Interviewer: A phenylalanine on one helix of barrier-to-autointegration factor-like protein sits ringed by residues of our starting nanobody.

The target sequence is MVKFQDSSSLLTDISEKGEDPSCIFLTLNHFSSDQHHQEMNSTSQKHENFVSEPMREKPVTELAGIGEVLGGKLKDKGFDYAYEVLAQFLKLKKDEEQFRKWLEDLVNANKKQSSDCYTCLKEWCIAHL

The starting nanobody is QVQLVESGGGLVQAGGSLRLSCAASGSISRFLAMGWYRQAPGKERELVAAIWIFKGNTYYADSVKGRFTISRDNAKNTVYLQMNSLKPEDTAVYYCAAFRLVSRELYWGQGTQVTVSS

How should we read the results?

Designer: Every structure and outcome here is a computer prediction, with no laboratory measurement behind it. Numbering is sequential along each chain and follows no antibody scheme.

Interviewer: The first round is K55R. In CDR2, Lys55 hydrogen-bonds to the target's Ile126 backbone and touches Ala127 and Leu129. What happens?

Designer: Predicted stability is essentially unchanged, so the starting design remains the current lead. Arginine keeps that hydrogen bond and adds one to the target's Gly18 backbone, but loses Ala127. Either long, positive side chain seems to serve.

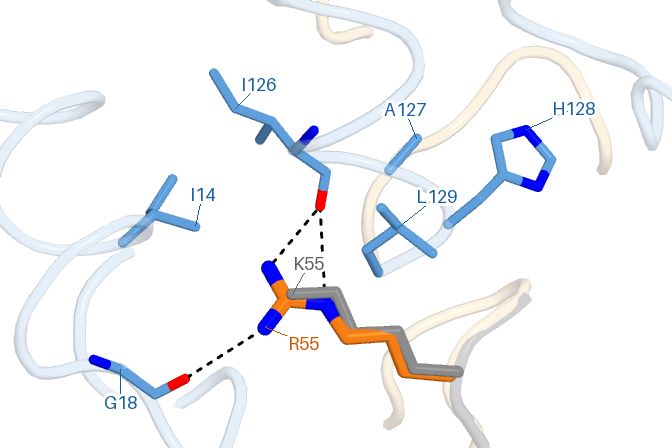
K55R near target Gly18, Ile126 and Leu129, with the old side chain gray, the new one orange and target residues blue. Throughout, dashed lines are the polar contacts of just the one model drawn; the text counts only contacts that most of the models share.

Interviewer: And R30V? In CDR1, Arg30 rests against target Glu48.

Designer: It is predicted to stabilize the complex and becomes the current lead. Valine still touches Glu48. Arginine made no salt bridge there, so a compact side chain may offer the contact with less flexibility to lose.

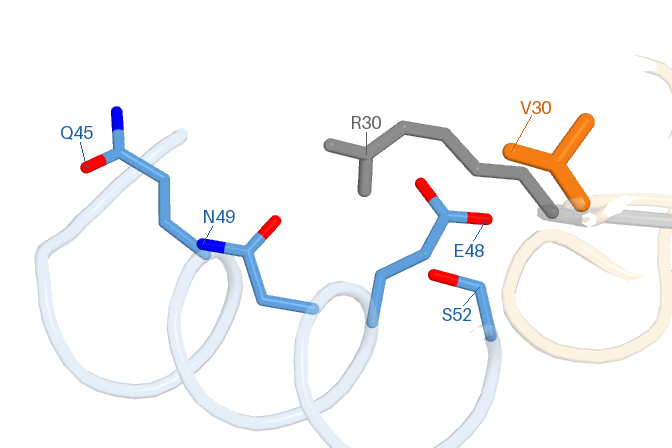
R30V beside target Gln45, Glu48, Asn49 and Ser52.

Interviewer: R100H changes a CDR3 arginine that does form a salt bridge with target Glu48.

Designer: The prediction is strong destabilization, and the nanobody can no longer be placed reliably. Histidine is shorter and mostly neutral, so it probably cannot maintain the charge pair.

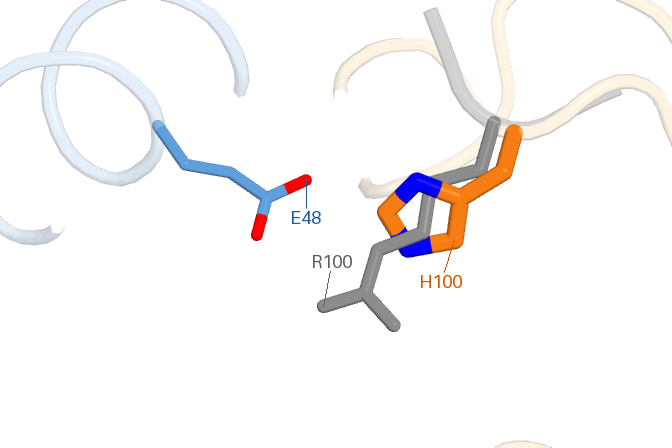
R100H overlaid on the earlier pose, beside target Glu48.

Interviewer: What about A97M+R100Y? That changes the same arginine, plus Ala97 in CDR3, which grazes target Phe25.

Designer: Together they are predicted to destabilize the complex greatly, leaving no trustworthy arrangement. Tyrosine lacks the positive charge and methionine may crowd Phe25, but their effects cannot be separated.

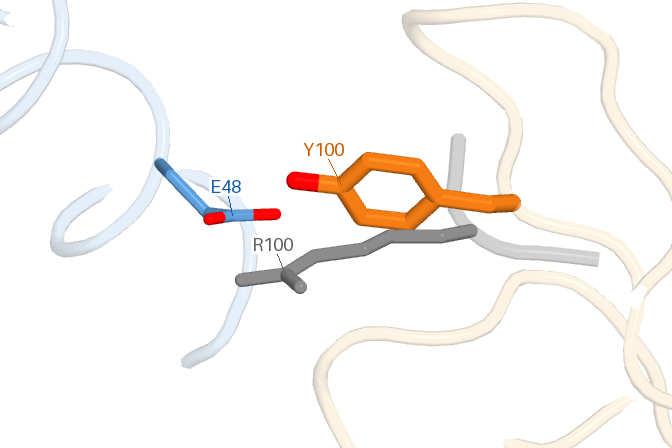
R100Y overlaid on the earlier pose, beside target Glu48.

Interviewer: Ala33 in CDR1 also lies against target Phe25. How does A33S fare?

Designer: Computed stability holds about level, and the current lead keeps alanine. Serine preserves the Phe25 contact, probably because it is nearly as small.

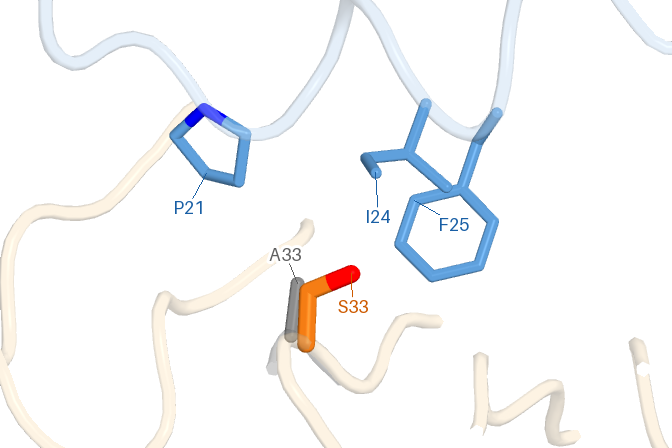
A33S with target Pro21, Ile24 and Phe25.

Interviewer: Next is F99T+L106W in CDR3. Phe99 touches target Ile24 and Leu28. Leu106 touches target Phe25 and Leu28, and its backbone hydrogen-bonds to target Val2.

Designer: A large destabilization is predicted, with the new contacts uncertain. Threonine may cover too little of this hydrophobic patch, tryptophan may be too bulky, or both.

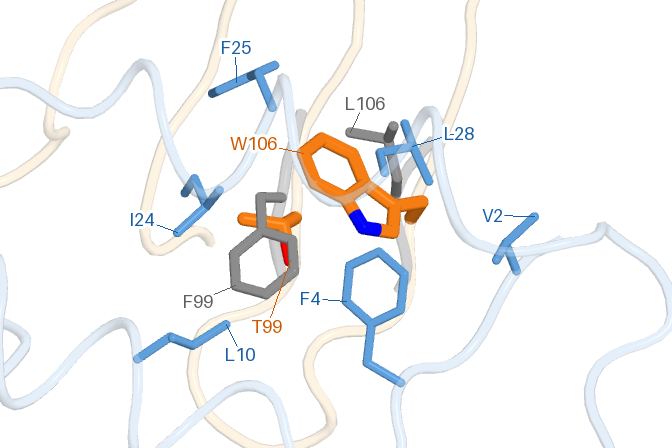
F99T+L106W near target Val2, Ile24, Phe25 and Leu28.

Interviewer: G35D+F99V changes that phenylalanine again, along with the nanobody's Gly35, which just brushes target Phe25.

Designer: This pair is predicted to destabilize the complex severely, and no dependable pose emerges. Placing a charge beside Phe25 could be costly, as could losing the nanobody's aromatic ring.

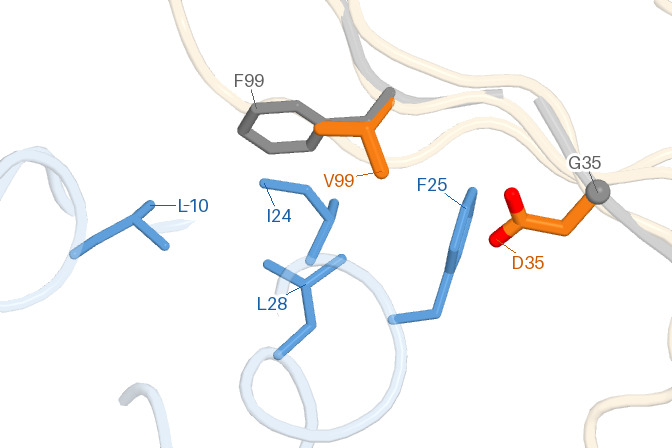
G35D+F99V overlaid on the earlier pose, near target Ile24, Phe25 and Leu28.

Interviewer: What does A97Y do alone, where alanine lightly touches target Phe25?

Designer: It is predicted to destabilize the complex sharply, leaving the docking uncertain. As may be true of methionine earlier, tyrosine probably takes space that Phe25 needs.

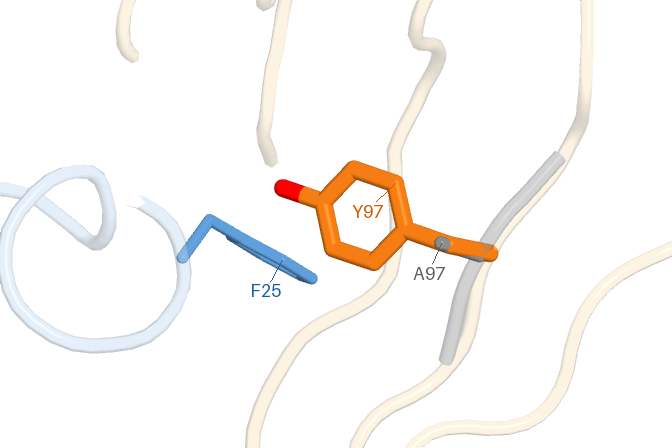
A97Y overlaid on the earlier pose, beside target Phe25.

Interviewer: And T58R+F99V? Thr58 in CDR2 skims target Asp20 and Pro21, while the nanobody's Phe99 meets target Ile24 and Leu28.

Designer: Strong destabilization is predicted here too. Arg58 keeps the same faint contacts, Val99 trades Ile24 for target Phe25, and neighboring CDR3 contacts shift. Every round that shrinks Phe99 fares badly, which suggests the ring matters, although none changes it alone.

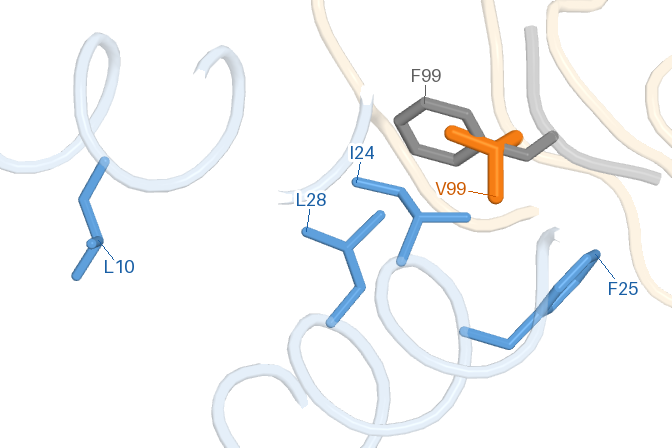
F99V with target Leu10, Ile24, Phe25 and Leu28.

Interviewer: Now L32F+N57F. Leu32 in CDR1 nestles among target Ile14, Ile24, Ile126 and Ala127. Asn57 in CDR2 hydrogen-bonds to the target's Glu19 backbone.

Designer: They are predicted to destabilize the complex heavily, with no reliable geometry to inspect. One ring may overfill leucine's pocket, while the other cannot make asparagine's side-chain hydrogen bond.

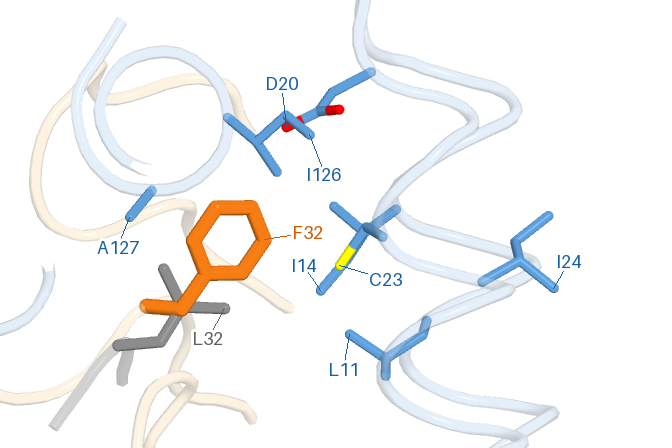
L32F among target Ile14, Ile24, Ile126 and Ala127.

Interviewer: What of S29F+F54G? Ser29 in CDR1 grazes target Ser52, and Phe54 in CDR2 leans on target Ser52, Ala127 and His128.

Designer: The modelled complex is greatly destabilized and its arrangement unclear. Glycine removes an aromatic contact and may loosen the loop, though the added bulk at position 29 could contribute.

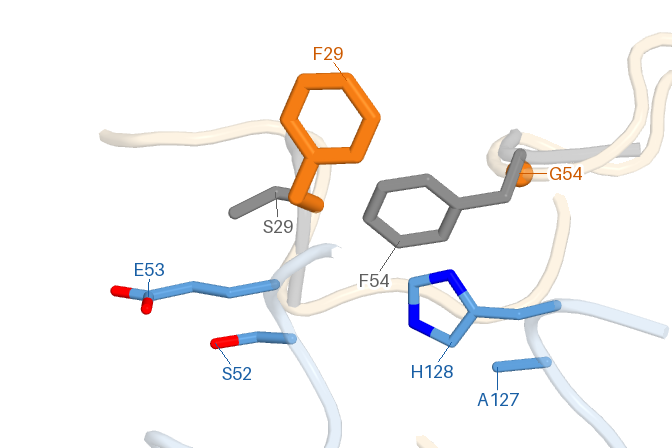
S29F+F54G overlaid on the earlier pose, near target Ser52, Ala127 and His128.

Interviewer: I51P alters a CDR2 residue that only just reaches target Pro21.

Designer: It is predicted to destabilize the complex strongly, with no convincing placement. That faint contact hardly explains it. Proline may distort the strand carrying the nanobody's Ala50 and Trp52, which both touch the target.

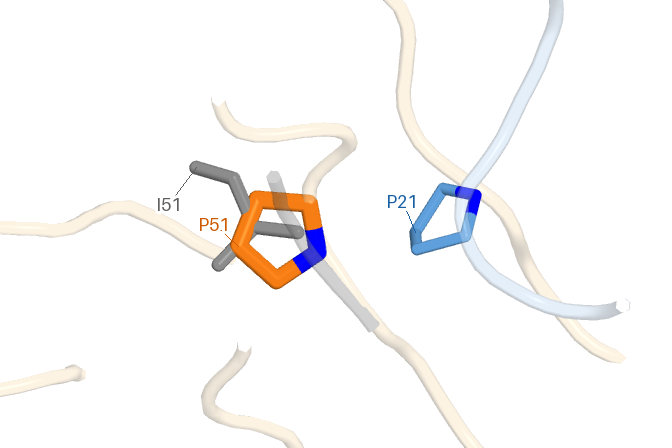
I51P overlaid on the earlier pose, beside target Pro21.

Interviewer: How about A33H+R100N, changing the alanine against target Phe25 and the arginine paired with target Glu48?

Designer: Severe destabilization is predicted, and the contacts are unresolved. Asparagine cannot supply the salt bridge, and histidine may be too large where serine fits. Either could be responsible.

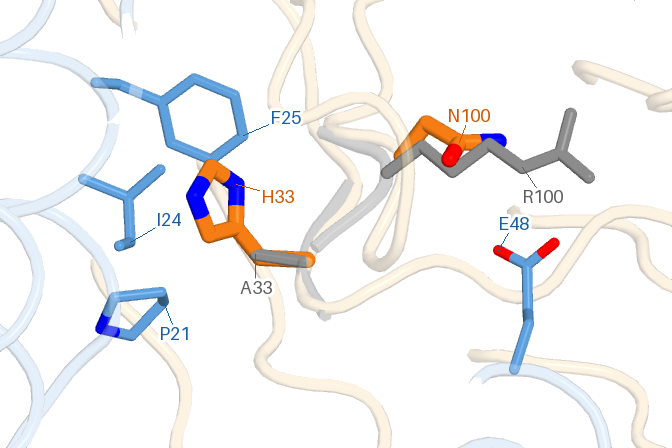
A33H+R100N overlaid on the earlier pose, near target Phe25 and Glu48.

Interviewer: And R104F? In CDR3, Arg104 forms salt bridges with target Asp6 and Glu123, touches target Leu11 and shares a backbone hydrogen bond with target Phe4.

Designer: This mutation is predicted to destabilize the complex greatly, leaving the pose in doubt. Phenylalanine might suit Leu11, but probably cannot make up for the lost charge pairing.

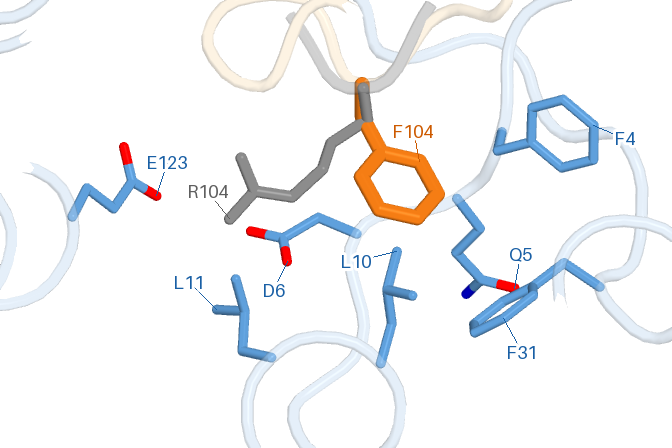
R104F near target Phe4, Asp6, Leu11 and Glu123.

Interviewer: The current lead still carries only R30V. What does S29N+L106F do? The serine brushes target Ser52, and the leucine meets target Phe25 and Leu28, with its backbone bonded to Val2.

Designer: The pair is predicted to stabilize the complex and is carried forward. Asn29 sits more closely against Ser52. Phe106 loses the Val2 bond but reaches target Ile24 as well as Phe25 and Leu28. Fuller hydrophobic coverage is a plausible reason, though neither mutation can take sole credit.

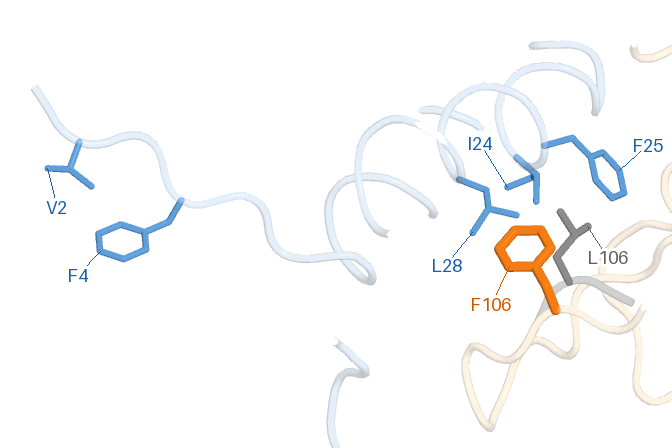
L106F with target Val2, Phe4, Ile24, Phe25 and Leu28.

Interviewer: Which design comes out best overall?

Designer: S29N+R30V+L106F, which is predicted to stabilize the complex greatly relative to the start, with a confidently modelled interface.

Its sequence is QVQLVESGGGLVQAGGSLRLSCAASGSINVFLAMGWYRQAPGKERELVAAIWIFKGNTYYADSVKGRFTISRDNAKNTVYLQMNSLKPEDTAVYYCAAFRLVSREFYWGQGTQVTVSS

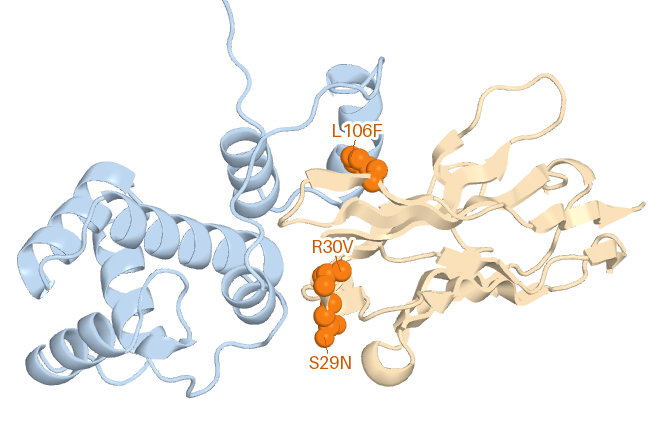
The final complex, with the target pale blue, the nanobody pale orange and the S29N+R30V+L106F side chains as orange spheres.

Interviewer: So what does this target want from a binder?

Designer: The predictions favor room for target Phe25, with small nanobody residues at 33, 97 and probably 35, and hydrophobic cover for its helix from Leu32, Tyr37, Leu47, Trp52, Phe99 and Phe106. They favor arginines at 100 and 104, facing target Glu48 and Glu123, and compact valine at 30. Position 55 accepts lysine or arginine.

They disfavor removing either salt-bridging arginine, adding bulk at 97 or putting proline at 51. Shrinking the nanobody's Phe54 or Phe99, or enlarging its Leu32, also looks risky, though that evidence comes only from paired mutations.